# Nanobody substitutions against MJ0572

The target is the uncharacterized protein MJ0572 from *Methanocaldococcus jannaschii*.

Target sequence: MDENIKKAEYYYKKGVEVGNKGDVEKALEYFNKAIELNPFYRDAWFNKALALRILGRYEEARECFFRGLAVEKHLTHKKYNSDDEK

Starting nanobody, numbered sequentially: EVQLVESGGGLVQPGGSLTLSCAASGFTIIGNLMAWYRQAPGKKRELVAGIFSEELIYYADSVKGRFTISRDNAKNSVYLQMNSLRAEDTAVYYCAAYLGGGGFPRKIDRYWGQGTLVTVSS

This is the structural model for those sequences.
Amino acid sequence: MDENIKKAEYYYKKGVEVGNKGDVEKALEYFNKAIELNPFYRDAWFNKALALRILGRYEEARECFFRGLAVEKHLTHKKYNSDDEK
Amino acid sequence: EVQLVESGGGLVQPGGSLTLSCAASGFTIIGNLMAWYRQAPGKKRELVAGIFSEELIYYADSVKGRFTISRDNAKNSVYLQMNSLRAEDTAVYYCAAYLGGGGFPRKIDRYWGQGTLVTVSS
């Protein structure tokens, strides 16, 4: 489980890297791999949704926004006001 | 500073209606994901509804057909119209914003309002 989380972070970072270079479809592939390894990866879901929106795939984007929202189950302190800073 | 201020909570009878408001400041709601969550005493906070645009809206199954999320971009505000309220809708309702630096990909920071209490009781 912990290894899958580390692998998910690796693929997420690869998705960010290629997305910053403008390769939206490759970024989507990497975000999909990250989500496969960690289905609770909020930022991977949200950036997948943004990629899908750019590609004109709006219904799929809506589902991904929802999945990202749904993993937001724990919220108690300054951390959740800024959440995920590390 | 980013701020979200909820209002509109109160005591209502089963079957009644309330409208919640979330006034956002320090950022524009346009281009950002906005959501309503709720938390009943002793329970985990749960998603109620979300809006990215008028074409990209989500509702939890438990509220679908009874609640409507909407926004007024000119007032920088998000709303939750709650109809046919039930005792199980009793909770503190929280507005949430998911902000990034714009563009794609983006780092996403989440912000919460203080919450507004909705009590559905006979």
């Amino acid at each position: 489980m912990d290894e899958n989380i580390k692998k998910a972070e690796y693929y997420y970072k690869k998705g960010v890297e290629v997305g910053n270079k403008g390769d939206v479809e490759k970024a989507l592939e990497y975000f999909n791999k990250a989500i496969e390894l960690n289905p609770f990866y909020r930022d991977a879901w949200f950036n997948k949704a943004l990629a899908l929106r750019i590609l004109g795939r709006y219904e799929e984007a809506r589902e991904c926004f929802f999945r990202g929202l749904a993993v937001e189950k724990h919220l108690t302190h300054k951390k959740y006001n800024s959440d995920d800073e590390k | 500073e980013v701020q979200l201020v909820e209002s509109g909570g109160g005591l209502v009878q089963p079957g009644g209606s309330l409208t919640l408001s979330c006034a956002a400041s320090g950022f524009t709601i346009i281009g950002n994901l906005m959501a309503w969550y709720r938390q009943a005493p002793g329970k985990k906070r749960e998603l109620v509804a979300g809006i990215f645009s008028e074409e990209l809206i989500y509702y939890a199954d438990s509220v679908k057909g009874r609640f409507t999320i909407s926004r007024d971009n000119a007032k920088n505000s998000v709303y939750l119209q709650m109809n046919s309220l039930r005792a199980e809708d009793t909770a503190v309702y929280y507005c949430a914003a998911y902000l990034g630096g714009g563009g794609f990909p983006r780092k996403i920071d989440r912000y919460w309002g203080q919450g507004t209490l909705v009590t559905v009781s006979s």

All complexes here are modeled, so both structures and binding outcomes are predictions rather than measurements.

## Y58W and F104Y

The binder's Tyr58, in CDR2, rests on target Phe66, while Phe104 in CDR3 sits among target Val24, Ala27, Phe31, Asn47, Leu50, Ala51 and Ile54. Predicted affinity falls sharply, and the candidate cannot be placed reliably. A hydroxyl may suit that mostly nonpolar pocket poorly, but either substitution could be responsible.

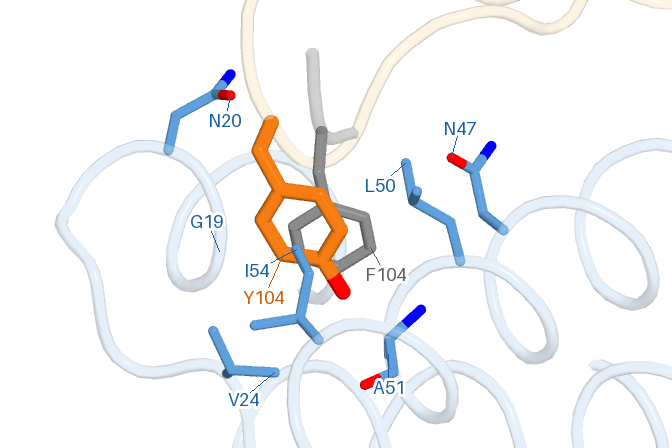
F104Y near target Val24, Leu50 and Ile54, with the old side chain gray, the new one orange and target residues blue. In every panel, a dashed line is a polar contact in that particular model; a bond that most other predictions lack is treated as absent in the text.

## F52D and Y58M

In CDR2, Phe52 touches target Leu50, Arg53 and Phe65, and Tyr58 touches only Phe66. The pair is predicted to boost binding greatly, and this candidate becomes the parent. Asp52 keeps the Phe65 contact and forms a salt bridge with Arg53. Flexible Met58 lies along a target helix, reaching Arg62, Phe65, Phe66 and Leu69. Charge pairing and broader packing may both contribute.

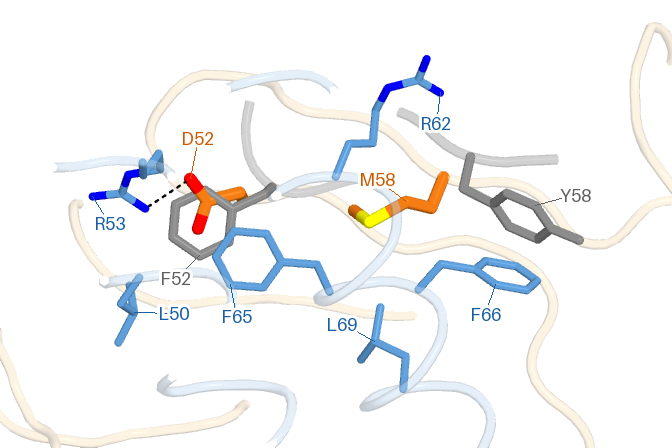
F52D and Y58M beside target Arg53, Arg62, Phe65 and Phe66.

## M58Y

This candidate keeps Asp52 but returns the helix-spanning Met58 to tyrosine. Predicted affinity falls. Tyr58 again reaches only target Phe66, so methionine matters in its own right, probably because it follows the surface better than a rigid ring.

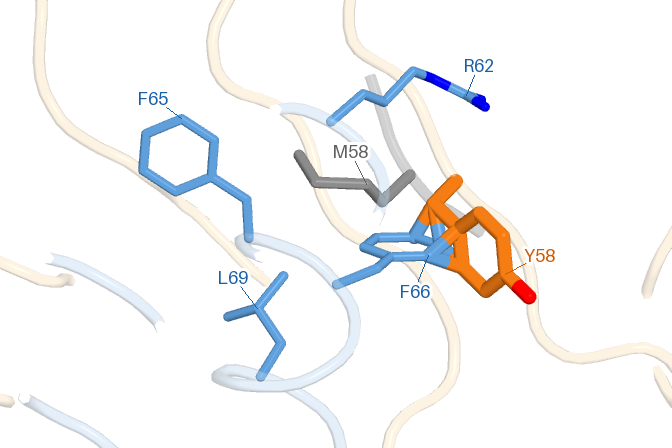
M58Y against target Arg62, Phe65, Phe66 and Leu69.

## P105S and R106S

In CDR3, Pro105 touches target Val16, Gly19, Asn20 and Phe31, while Arg106 meets target Leu50 and hydrogen-bonds to Asn47 through its backbone. Predicted affinity probably falls. The Ser105 backbone bonds to target Tyr12 and Asn47, but Ser106 only grazes the surface. Small polar side chains may not replace the lost packing.

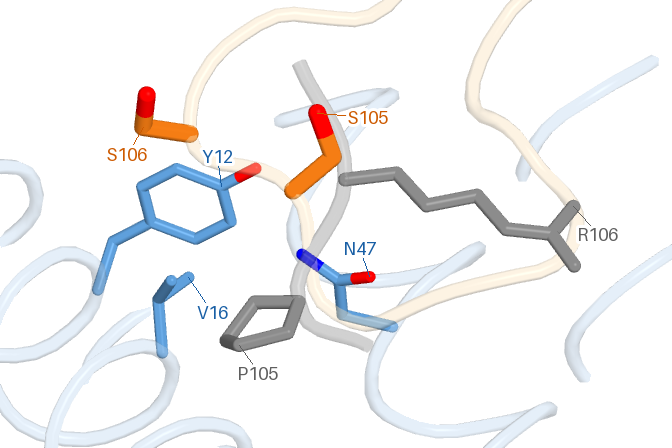
P105S and R106S near target Tyr12, Val16 and Asn47, with the parent overlaid on the new pose.

## R110E

Arg110 in CDR3 pairs with target Glu85 but lies near the similarly charged target Arg42. Reversing its charge leaves predicted affinity about level, and the parent stays. Glu110 forms a salt bridge with Arg42 and hydrogen bonds with target His77 and Asn81. Losses elsewhere, including binder Ile108's backbone bond to Arg42, may cancel the benefit.

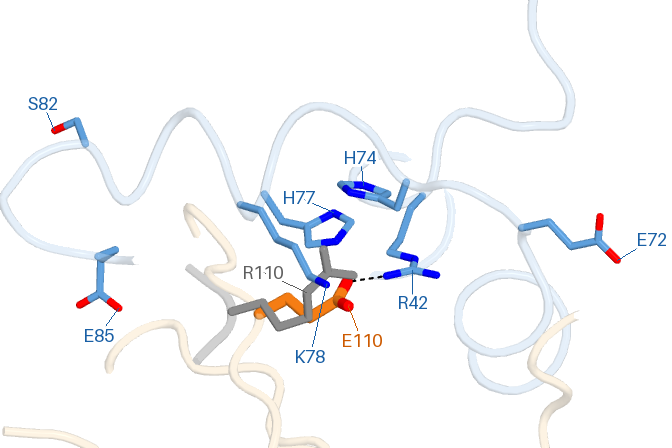
R110E among target Arg42, His77 and Glu85.

## I57Y and R110H

Ile57 in CDR2 just brushes target Arg62, and Arg110 sits near target Arg42 and Glu85. These substitutions are predicted to diminish binding. The Tyr57 backbone bonds to Arg62, and His110 bonds to target Arg42 and Ser82. That may not repay the lost salt bridge and thinner packing by binder Phe104 and Pro105.

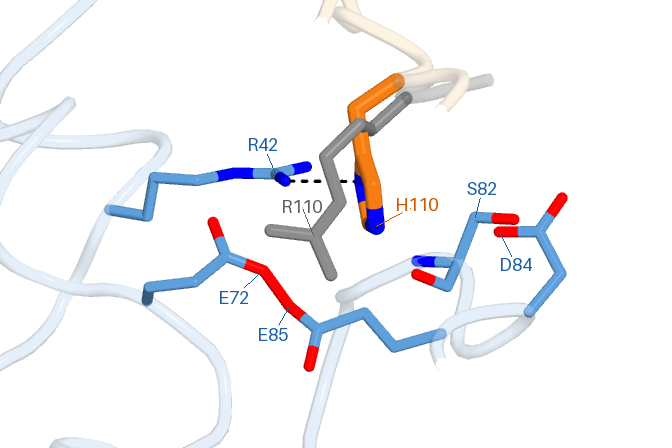
R110H near target Arg42, Ser82 and Glu85.

## P105S, I108P and R110E

Within CDR3, Pro105 covers the target's Val16 patch, Ile108 touches target Phe46 and bonds to Arg42 through its backbone, and Arg110 pairs with target Glu85. Predicted affinity falls steeply, with no dependable pose to inspect. Removing one proline and adding another could reshape the loop.

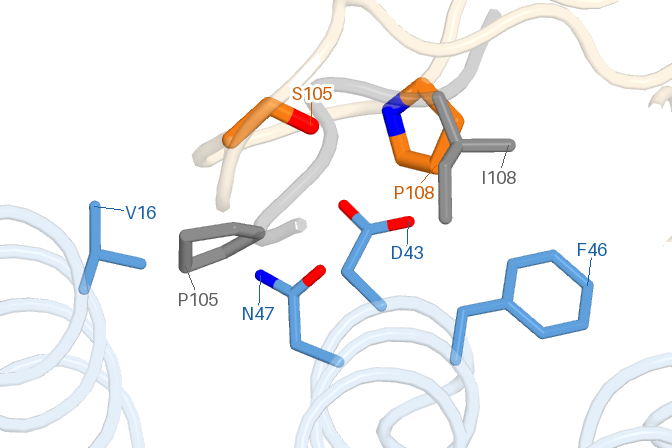
P105S and I108P near target Val16, Phe46 and Asn47, with the parent overlaid.

## P105L

Only Pro105 changes, where it meets target Val16, Gly19, Asn20 and Phe31. Leucine probably diminishes predicted binding. The binder shifts, and Leu105 trades that packing for backbone bonds to target Tyr12 and Asn47. Proline's compact, constrained ring seems to offer more than hydrophobicity alone.

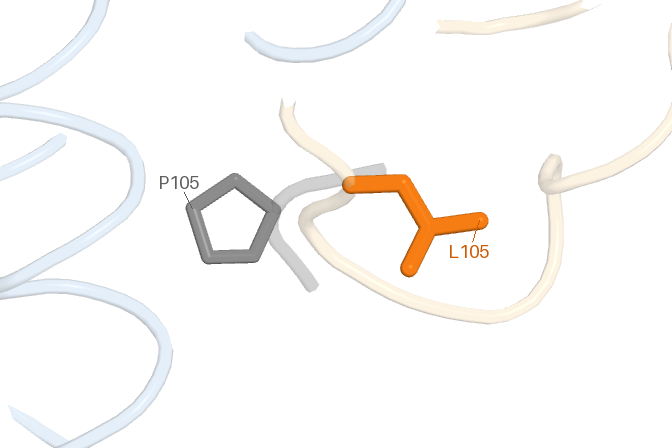
P105L, with the parent overlaid on the new pose.

## G50M and P105N

Gly50 in CDR2 lightly touches target Leu69, and Pro105 occupies the Val16 patch. A large fall in predicted affinity follows. Met50 reaches target Phe65, and the Asn105 backbone bonds to target Tyr12 and Asn47. However, the pose moves, and binder Leu33 and Tyr37 lose contacts with Leu69, perhaps because the added bulk pries them away.

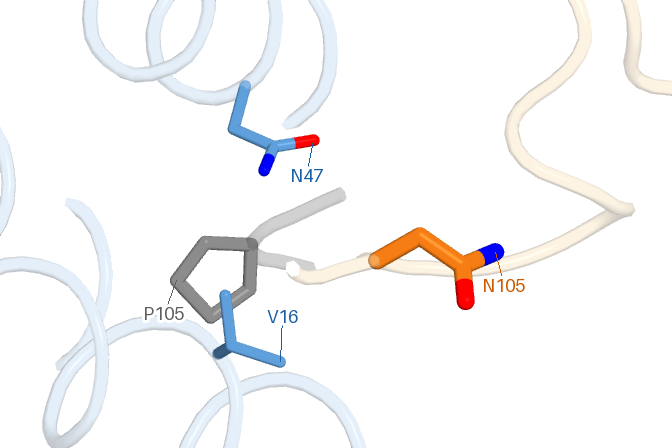
P105N near target Val16 and Asn47, with the parent overlaid.

## E54P, M58Y and R106S

Glu54 in CDR2 leans on target Arg53, Met58 spans the target's Phe66 helix, and Arg106 contacts target Asn47 and Leu50. Predicted affinity falls. In a shifted pose, Pro54 has no stable partner, Tyr58 touches only Phe66, and the Ser106 backbone bonds to target Tyr12. M58Y is unfavorable alone, so it plausibly explains part of the loss.

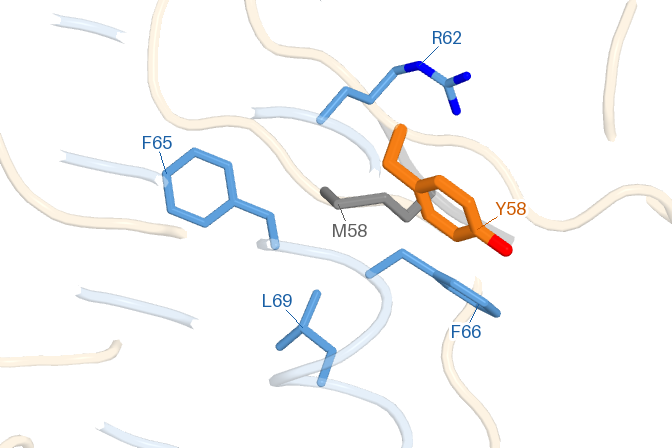
M58Y beside target Arg62, Phe65, Phe66 and Leu69.

## R110P

Proline replaces Arg110, which pairs with target Glu85 close to target Arg42. This is predicted to diminish binding severely. Pro110 makes no lasting contact, and the binder moves. Since glutamate is tolerated here, a backbone restriction is a likelier cause than the missing positive charge.

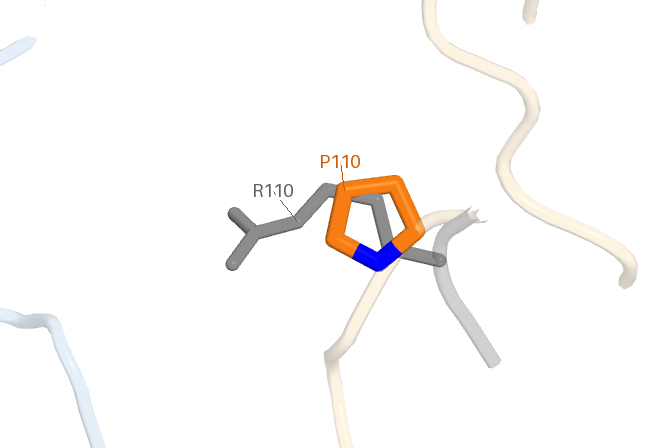
R110P, with the parent overlaid on the new pose.

## E55R

Glu55 in CDR2 has no consistent target partner. With arginine, predicted affinity rises, and this candidate becomes the parent. Arg55 lies against target Tyr58 and hydrogen-bonds to it, while its backbone bonds to target Arg62. The longer side chain apparently brings an idle position into the interface.

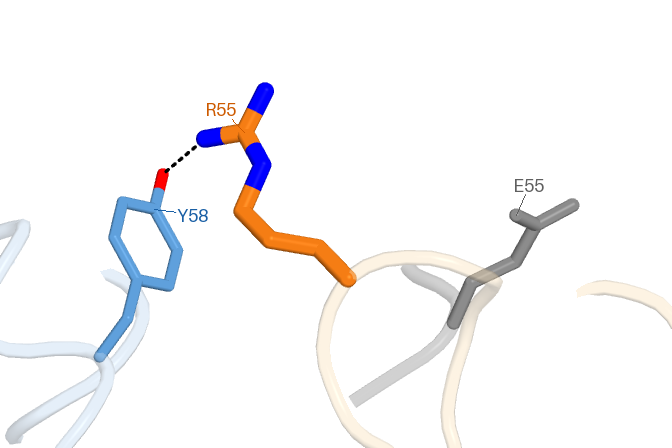
E55R beside target Tyr58, with the old binder overlaid.

## S53D, G100F and R110D

Neither Ser53 in CDR2 nor Gly100 in CDR3 steadily contacts the target. Arg110 now pairs with target Glu72 and Glu85, still near Arg42. Together the substitutions are predicted to boost binding, and all three carry forward.

Phe100 packs against target Phe46, Leu50 and Phe65, Asp110 forms a salt bridge with Arg42, and Asp53 merely skims target Arg53. Covering a hydrophobic patch and turning repulsion into attraction are both plausible gains, though neither is isolated here.

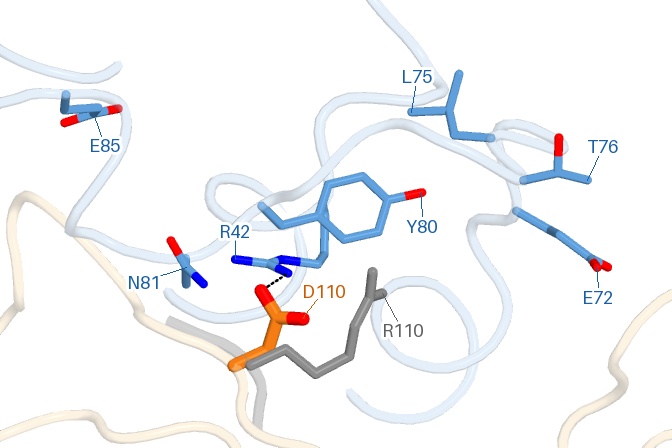
R110D among target Arg42, Glu72 and Glu85.

## D52F, M58L and F100L

Asp52 pairs with target Arg53, Met58 touches target Arg62, Phe65 and Phe66, and Phe100 covers the target's Phe46 patch. Predicted affinity falls a long way. Phe52 touches Arg53 without a salt bridge, Leu58 exchanges Arg62 for target Leu69, and Leu100 misses Phe46. All three still touch Phe65, suggesting that nonpolar contact alone cannot replace matched charge and shape.

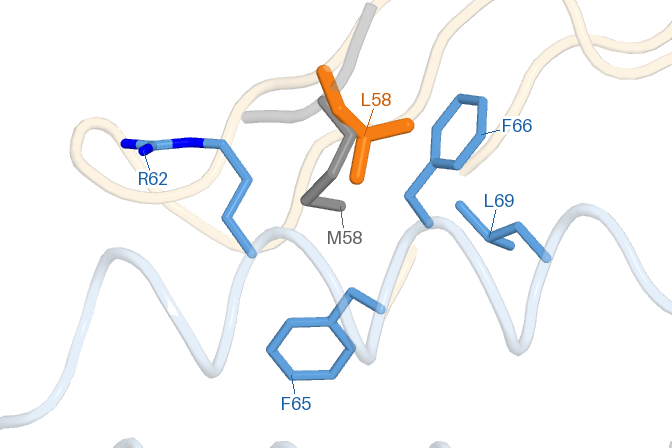
M58L against target Arg62, Phe65, Phe66 and Leu69.

## A35M

Ala35 in CDR1 sits against target Leu69. Methionine is predicted to diminish binding greatly. Met35 still touches Leu69, but binder Leu33 loses target Phe46 and Leu69, and framework Tyr37 loses its bond to the Leu69 backbone. The larger side chain probably acts as a wedge.

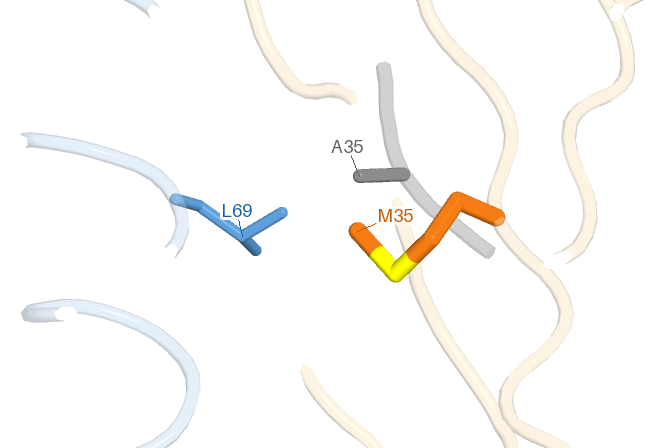
A35M next to target Leu69.

## E54D

In this parent, Glu54 forms a salt bridge with target Arg53. Predicted affinity is essentially unchanged, and the substitution is not kept. Asp54 preserves both the bridge and the packing, so either length of acidic side chain seems adequate.

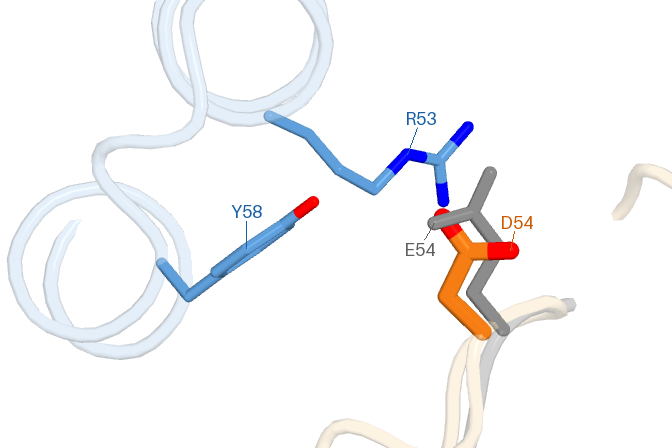
E54D near target Arg53 and Tyr58.

## I57K, F104M and R106M

The backbones of Ile57 and Arg106 bond to target Arg62 and Tyr12 respectively, while Phe104 fills its pocket. Predicted affinity falls. Lys57 loses its bond, although Met106 adds packing on target Tyr12, Lys13 and Val16. Met104 retains target Gly19, Phe31 and Ala51 but misses much of the pocket, which may be the main cost.

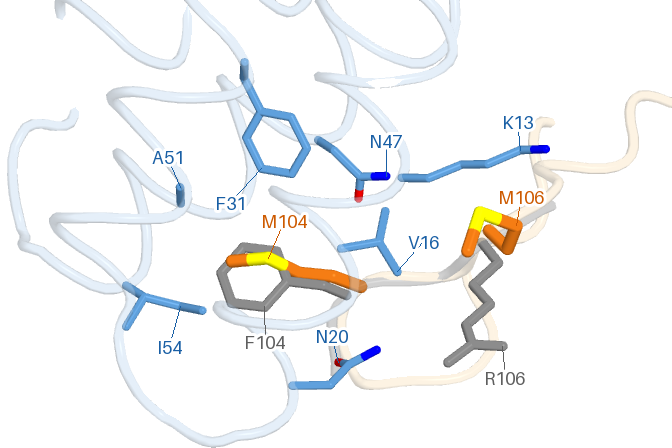
F104M and R106M among target Lys13, Val16, Phe31 and Ala51.

## M58W

Met58 lies across target Arg62, Phe65 and Phe66. Tryptophan is predicted to diminish binding. Like tyrosine, it reaches only Phe66, and neighboring binder Ile57 loses its backbone bond to Arg62. Bulky rings appear to fit this stretch of helix poorly.

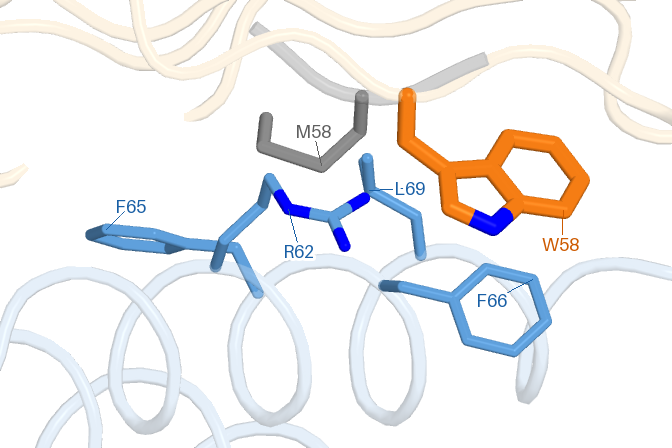
M58W beside target Arg62, Phe65, Phe66 and Leu69.

## The final design

The best candidate carries F52D, S53D, E55R, Y58M, G100F and R110D, and its predicted affinity is far above that of the starting nanobody.

Final sequence: EVQLVESGGGLVQPGGSLTLSCAASGFTIIGNLMAWYRQAPGKKRELVAGIDDERLIMYADSVKGRFTISRDNAKNSVYLQMNSLRAEDTAVYYCAAYLFGGGFPRKIDDYWGQGTLVTVSS

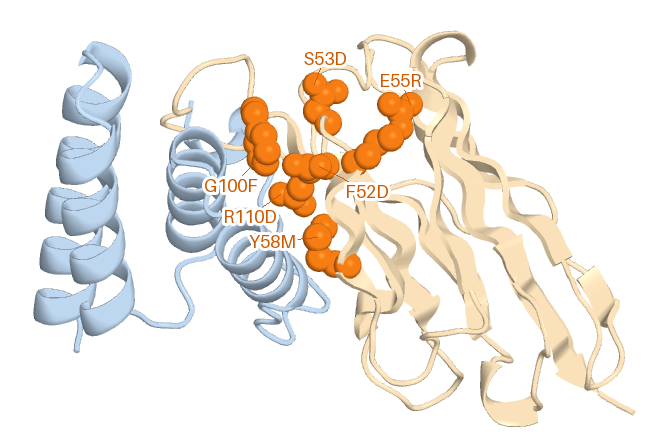
The final complex, with the target pale blue, the binder pale orange and substituted side chains as orange spheres.

## What this target wants

The predictions favor closely fitted hydrophobic side chains on the target's helices. Binder Phe104 fills the pocket around target Phe31 and Ile54, Phe100 covers target Phe46, Leu50 and Phe65, and flexible Met58 follows the Phe66 helix. Binder Leu33, Ala35, Tyr37, Leu47 and Tyr98 surround target Leu69.

Around that core, the models favor acidic residues at binder positions 52 and 54, facing target Arg53, and arginine at 55. Aspartate at 110 complements target Arg42, although its benefit appears only in combination.

They disfavor bulk at binder position 35, large rings at 58 and proline at 110. Pro105 is probably worth keeping, as is Phe104, whose replacements lower predicted affinity but are only tested alongside other substitutions.